Researcher: The target is the ribonuclease P protein component.

Target sequence: MRKSYRVKKETEFQQVFETRNSYANRQFVIYVLEKPGQPHFRVGISVGKKIGNAVARNWVKRRIRQSITELKPQLKQDADFLVIARPTVAGKSQAETKAYLSHALKLAHLLDND

Starting binder sequence: QFYDENGFRASAKAAEETDFEFIAEDPSAASAISMLSSFARMFAKRAEKSEEDRNRDLFFAALAEKVRREQ

The predicted pose of the binder on its target:
């Protein structure tokens, strides 16, 4: 096998392997689909049973919703994304929830890093 | 639970136990189902599917059905 063939093949394999639609921090998992031509983002918020009882889940959902409302002008518009709450976010304040979510959204390239 | 090897039934149970909220300019159930179906298709199309990927696509398909039923 020639060296140029091996390098080209490895580069193509790395490009496929490096395609990402999933990003995570300790508090959130973010799934992303780019939607060229879509004028406004769509987001789903998922809060599972491991977060806590119905009251705890409702508070987490409300804090995430408020955080997205506040970030809305800065978010990538031609994307669909899912925000999956992890148990460590239970009981966090609004300010903490927004900070953790902003960080996860930056990892997902849905917010600019500046 | 939605990562259980029992397949769709376990993923359907996990979806039923999940609080889901959809935010969009068009907040209709059809729009939400369209988005969830796109994610389910994404995980179904991975070249080498893990058990986790398979459970994830089943979970999002089940969640879309729940949204449809509850509209």

Modeller: Every structure and binding outcome discussed here is a computed prediction, not a measurement.

Researcher: Is binding gained or reduced with F39Y in the binder?

Modeller: Greatly reduced, by prediction. F39, on the binder's second helix, nestles among target Y31, V32, L33, D80, F81 and L82. Tyrosine keeps much of that packing and hydrogen-bonds to the backbone of Y31, L33 and D80, but binder S31 loses its hydrogen bond to target R42. The new bonds may not repay the cost of fitting a hydroxyl into this largely nonpolar site. The starting sequence remains the working design.

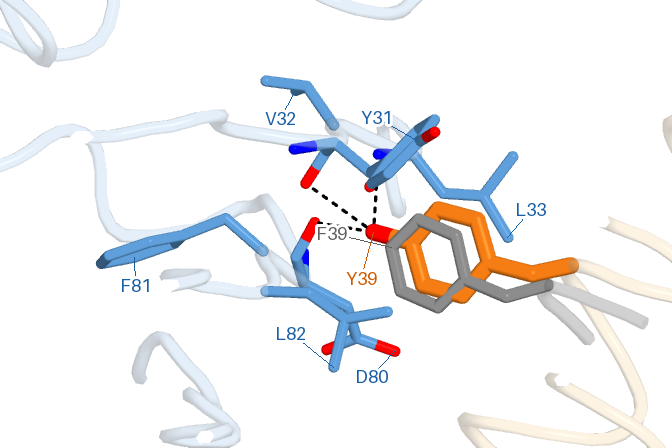
F39Y is shown among target Y31, L33, D80 and L82, with the old side chain gray, the new one orange and target residues blue. Only one of the repeated predictions is pictured each time, with dashes for its possible hydrogen bonds; only those that persist from model to model count as bonds in the text.

Researcher: What does F20M do to binding?

Modeller: It sharply weakens predicted binding. F20, on the binder's strand, lies against target G44. Methionine touches G44 and also reaches target S46. Glycine has no side chain, so a broad, rigid ring probably covers that exposed backbone better than a flexible chain does. F20 stays.

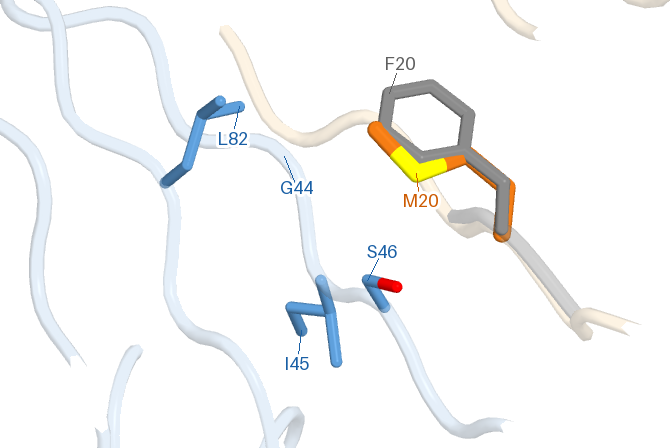
F20M is shown with target G44, I45, S46 and L82.

Researcher: Does F22W make this binder stickier to the target?

Modeller: No, it is predicted to be less sticky. F22, on the same strand, rests against target R42, and tryptophan spreads onto V43 and G44 as well. Meanwhile, binder S31 loses its hydrogen bond to R42, and binder M35 loses contact with R42 and V43. The larger ring seems to gain ground at the second helix's expense, and it is not kept.

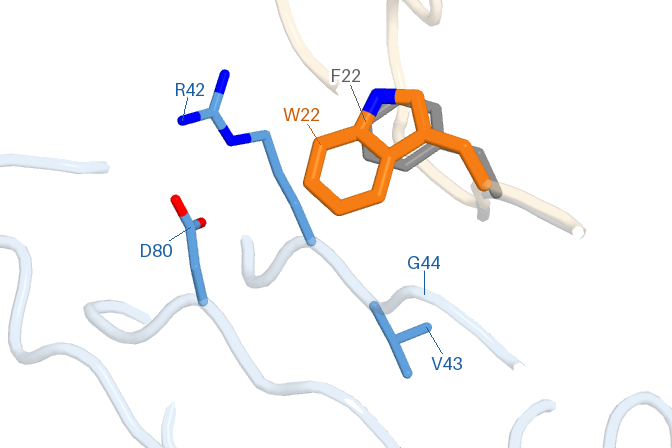
F22W is shown with target R42, V43, G44 and D80.

Researcher: Is binding gained or reduced with L36Y?

Modeller: Reduced, in the model, so leucine stays. L36, on the second helix, only grazes target L82, whereas tyrosine packs against it. However, binder F20 comes off target G44, which suggests that the extra bulk disturbs the packing of the binder's strand.

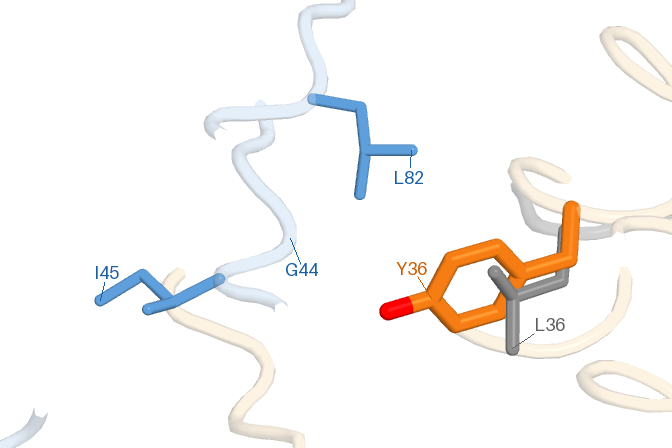
L36Y is shown with target G44, I45 and L82.

Researcher: What does F39R do to binding?

Modeller: It is predicted to weaken binding severely, and it is dropped. The variant has no reliable placement on the target, so its contacts cannot be read. Arginine's charge is probably hard to accommodate where phenylalanine meets target V32, L33 and F81, even with acidic D80 nearby.

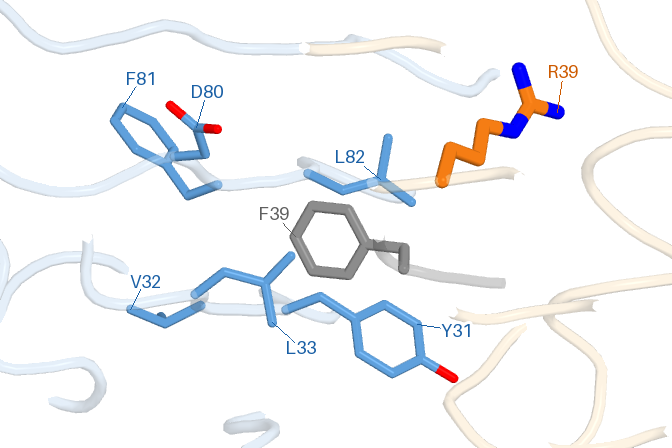
F39R is shown with target Y31, V32, L33, D80, F81 and L82.

Researcher: Does I23M make the binder stickier?

Modeller: No, about equally sticky in the prediction. I23, on the binder's strand, makes a backbone hydrogen bond with target V43 and lies against V43 and R65. Methionine preserves all this and reaches target I45 and I68 too. Either hydrophobic side chain appears to fit, but the added reach brings no clear benefit, so the working design keeps isoleucine.

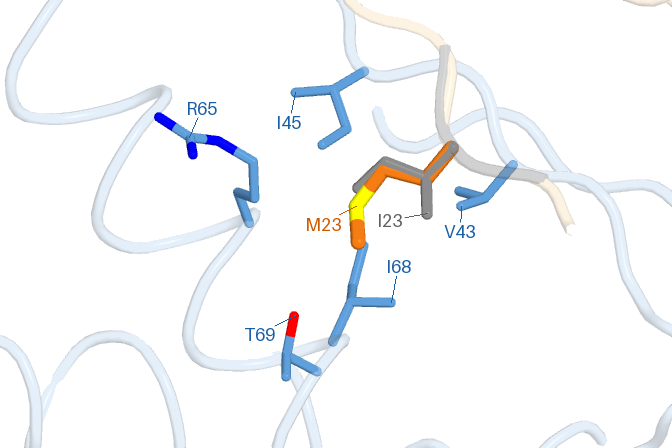
I23M is shown with target V43, I45, R65 and I68.

Researcher: Is binding gained or reduced with I23E?

Modeller: Predicted binding is reduced. Glutamate retains the backbone bond and the contacts with target V43 and R65, but forms no salt bridge with that arginine. Binder E21 also stops packing against R65. An unpaired charge likely costs more here than the nonpolar chain of isoleucine or methionine. I23 stays.

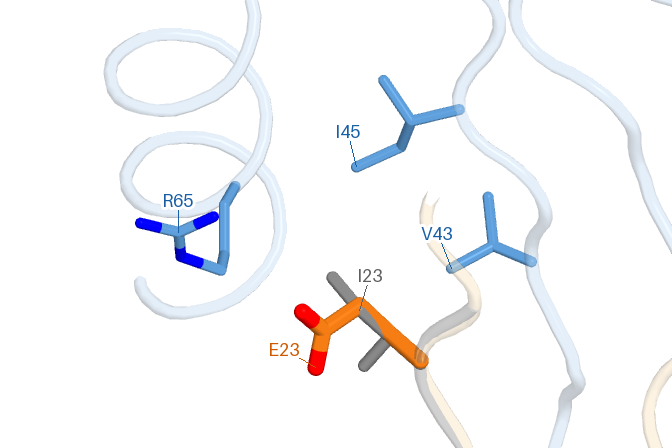
I23E is shown with target V43, I45 and R65.

Researcher: What does F39N do to binding?

Modeller: It greatly weakens modelled binding, and no trustworthy bound arrangement emerges. Asparagine is short and polar, so it presumably cannot replace the ring's packing across the target, from Y31 and L33 to F81 and L82. The working design is unchanged.

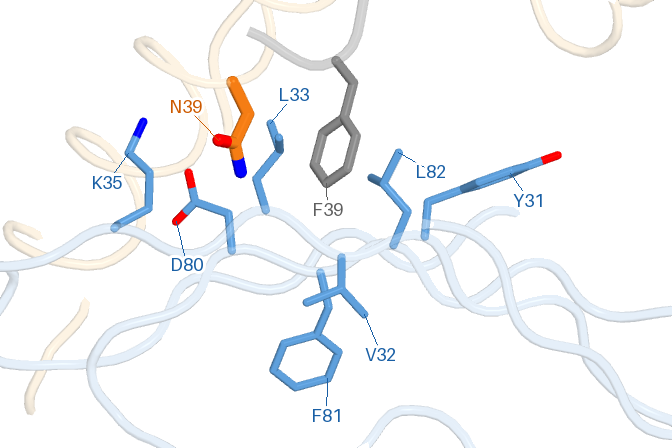
F39N is laid onto the earlier design's pose, beside target Y31, L33, D80, F81 and L82.

Researcher: Does T18M make the binder stickier?

Modeller: Yes, much stickier by prediction, and it joins the working design. T18, on the binder's strand, touches target S46, while methionine extends along S46, V47 and G48. Elsewhere, binder F8 meets target I84, the backbone of binder N6 bonds to target R86, and binder D19 pairs with target K61. Some contacts go, including the salt bridge from binder E17 to target K49 and binder F39's packing against target L82. The gains elsewhere each also appear in designs that do not improve, so methionine's own coverage of the target strand is the likelier explanation.

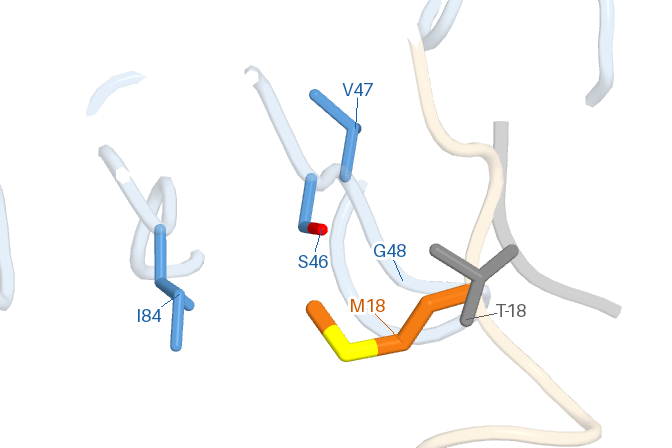
T18M is shown with target S46, V47, G48 and I84.

Researcher: From that working design, is binding gained or reduced with M18S?

Modeller: Heavily reduced, the model predicts. Serine hydrogen-bonds to target S46 but gives up methionine's packing along S46, V47 and G48. Taken together with threonine, this suggests that a long nonpolar chain serves here better than a short one bearing a hydroxyl. M18 is retained.

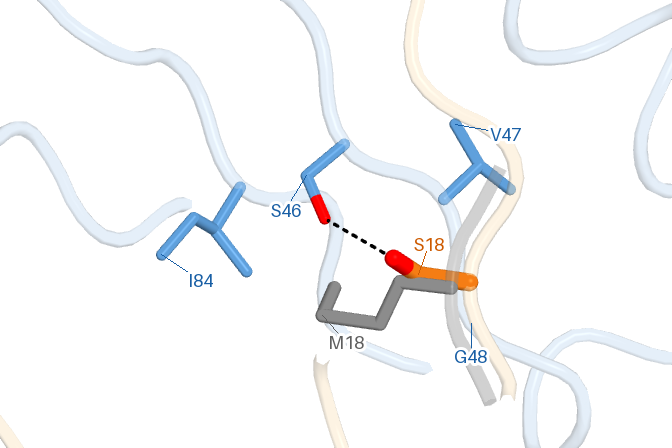
M18S is shown with target S46, V47, G48 and I84.

Researcher: What does F39D do to binding?

Modeller: It weakens predicted binding drastically and leaves the binder's position uncertain. Aspartate removes the ring that sits against target Y31, V32, L33 and F81, and would put a negative charge near target D80. Lost packing and repulsion could both contribute. The mutation is discarded.

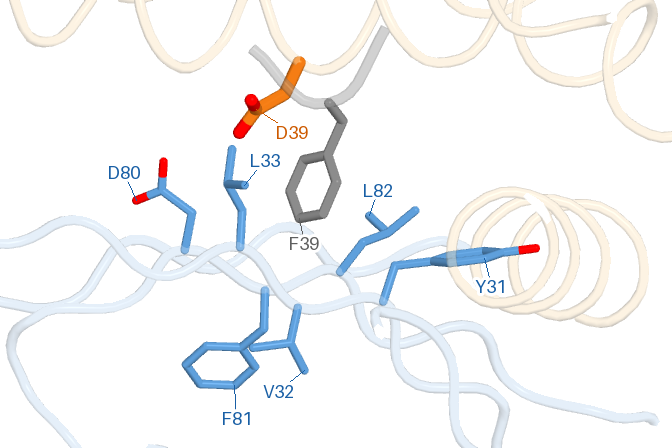
F39D is laid onto the earlier design's pose, beside target Y31, L33, D80 and F81.

Researcher: Does L63V make the binder stickier?

Modeller: No, it is computed to be far less sticky, so L63 stays. This leucine, on the third helix, only brushes target S46 and L82, and valine makes no lasting contact with the target. Binder M18 also loses its hold on target V47 and G48. Leucine may therefore matter mainly as a support that keeps the binder's strand in position.

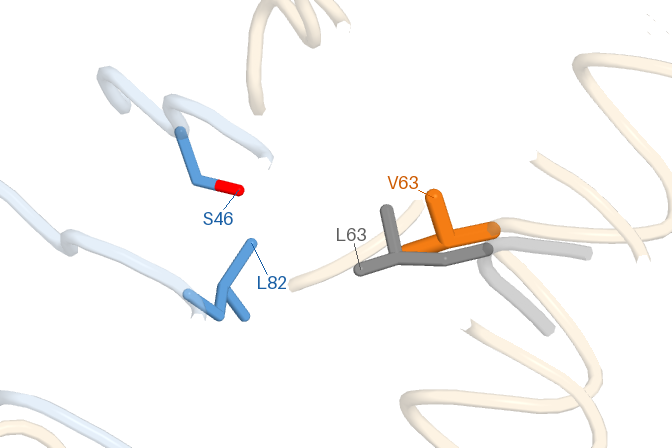
L63V is shown with target S46 and L82.

Researcher: Is binding gained or reduced with F39M?

Modeller: Reduced in the prediction, and F39 is kept. Methionine touches the same target residues as phenylalanine, namely Y31, V32, L33, D80 and F81, so those contacts do not explain the loss. The setback is milder than with the polar or charged replacements, which suggests that the site favors nonpolar character and is best filled by a plain aromatic ring.

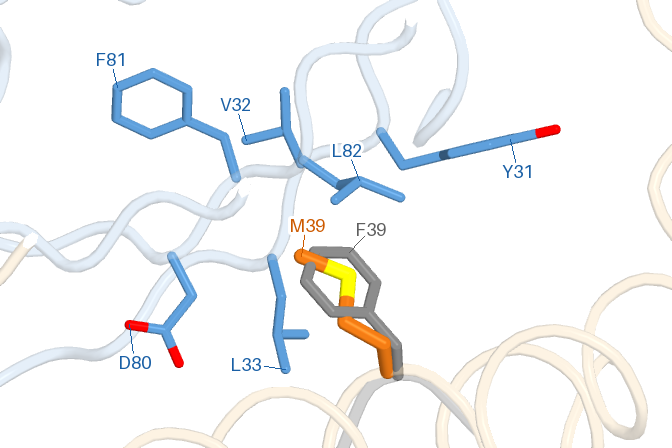
F39M is shown with target Y31, V32, L33, D80 and F81.

Researcher: What does M42R do to binding?

Modeller: It is expected to weaken binding greatly. M42, on the second helix, lies against target N21 and L33, while arginine keeps only L33. Besides losing that contact with N21, it brings a charge close to a hydrophobic side chain, which is probably unfavorable. Methionine remains.

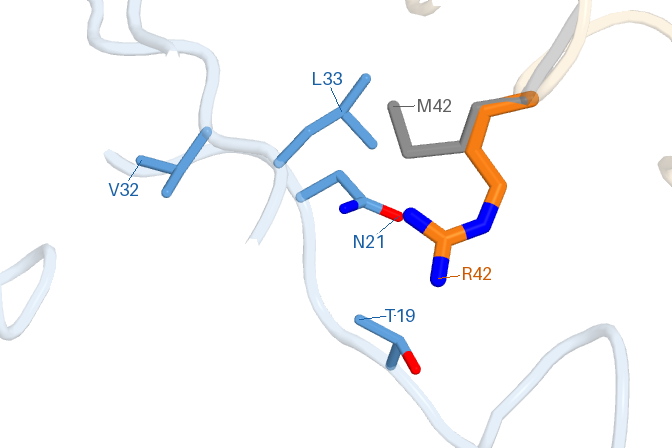
M42R is shown with target T19, N21, V32 and L33.

Researcher: Does F8Q make the binder stickier?

Modeller: No, much less sticky in the model. F8 sits in a binder loop and leans on target I84 in the working design. Glutamine finds no stable contact, and the backbone of binder N6 loses its hydrogen bond to target R86. The ring plausibly anchors this loop on a hydrophobic patch, and it stays.

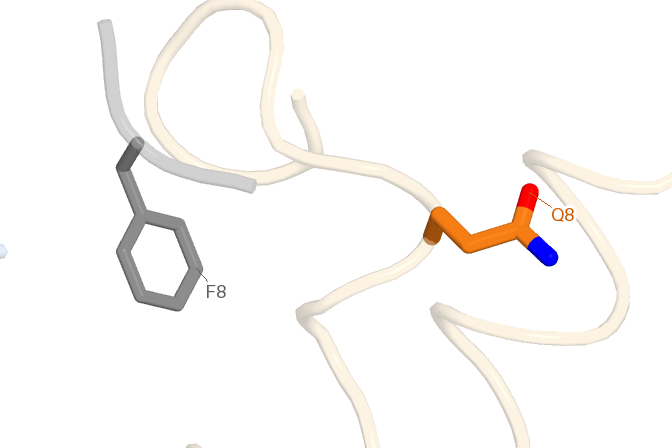
F8Q is shown with the old binder laid onto the new pose and no target residue close enough to draw.

Researcher: Is binding gained or reduced with S34N?

Modeller: Gained, by prediction, and the mutation is carried forward. S34, on the second helix, scarcely reaches target R42, whereas asparagine hydrogen-bonds to it. The longer side chain probably brings an acceptor oxygen within range of the arginine, and it does so with no contacts lost elsewhere.

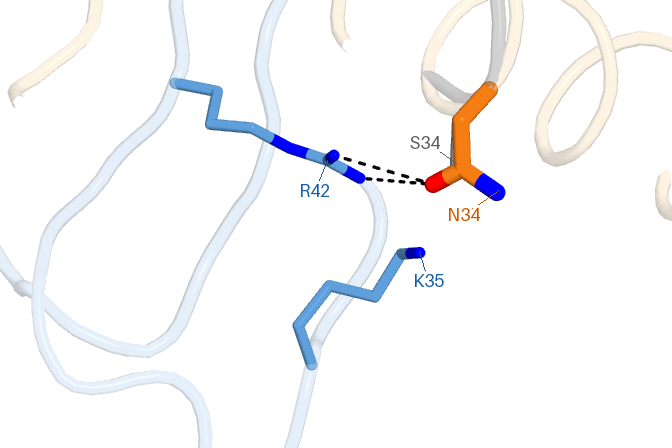
S34N is shown with target K35 and R42.

Researcher: Which design is best overall?

Modeller: The one carrying T18M and S34N. It is predicted to bind far better than the start, and its interface is modelled with confidence.

Final binder sequence: QFYDENGFRASAKAAEEMDFEFIAEDPSAASAINMLSSFARMFAKRAEKSEEDRNRDLFFAALAEKVRREQ

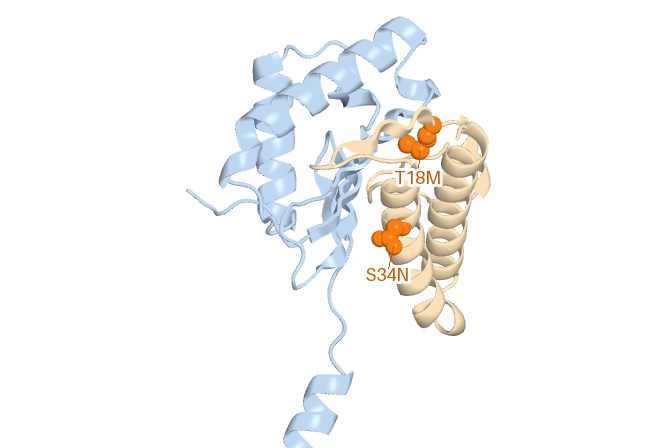
The whole final complex is shown with the target pale blue, the binder pale orange and the side chains from T18M and S34N as orange spheres.

Researcher: What does this target want from a binder?

Modeller: The predictions favor a binder strand paired with the target's strand, with binder D19, E21 and I23 making backbone hydrogen bonds to target V47, I45 and V43. Acidic side chains complement the basic surface alongside: D19 pairs with target R57 and K61, and E21 with target R65, though no mutation tests these pairs directly. On that binder strand, the preferences are a long nonpolar methionine at 18, phenylalanine at 20 and 22, and isoleucine or methionine at 23.

Beyond the binder's strand, the predictions favor phenylalanine at 39 against target Y31, V32, L33 and F81, methionine at 42, and phenylalanine at 8 over target I84. They also favor leucine at binder position 63, apparently as a support, and asparagine at 34 as a hydrogen-bond partner for target R42.

They disfavor polar or charged replacements at binder positions 8, 18, 23, 39 and 42, extra bulk at 22 and 36, and a shorter side chain at 63. Added contacts alone are a poor guide, since several designs gain them and still lose predicted binding. A new hydrogen bond looks most useful where it leaves the hydrophobic packing intact.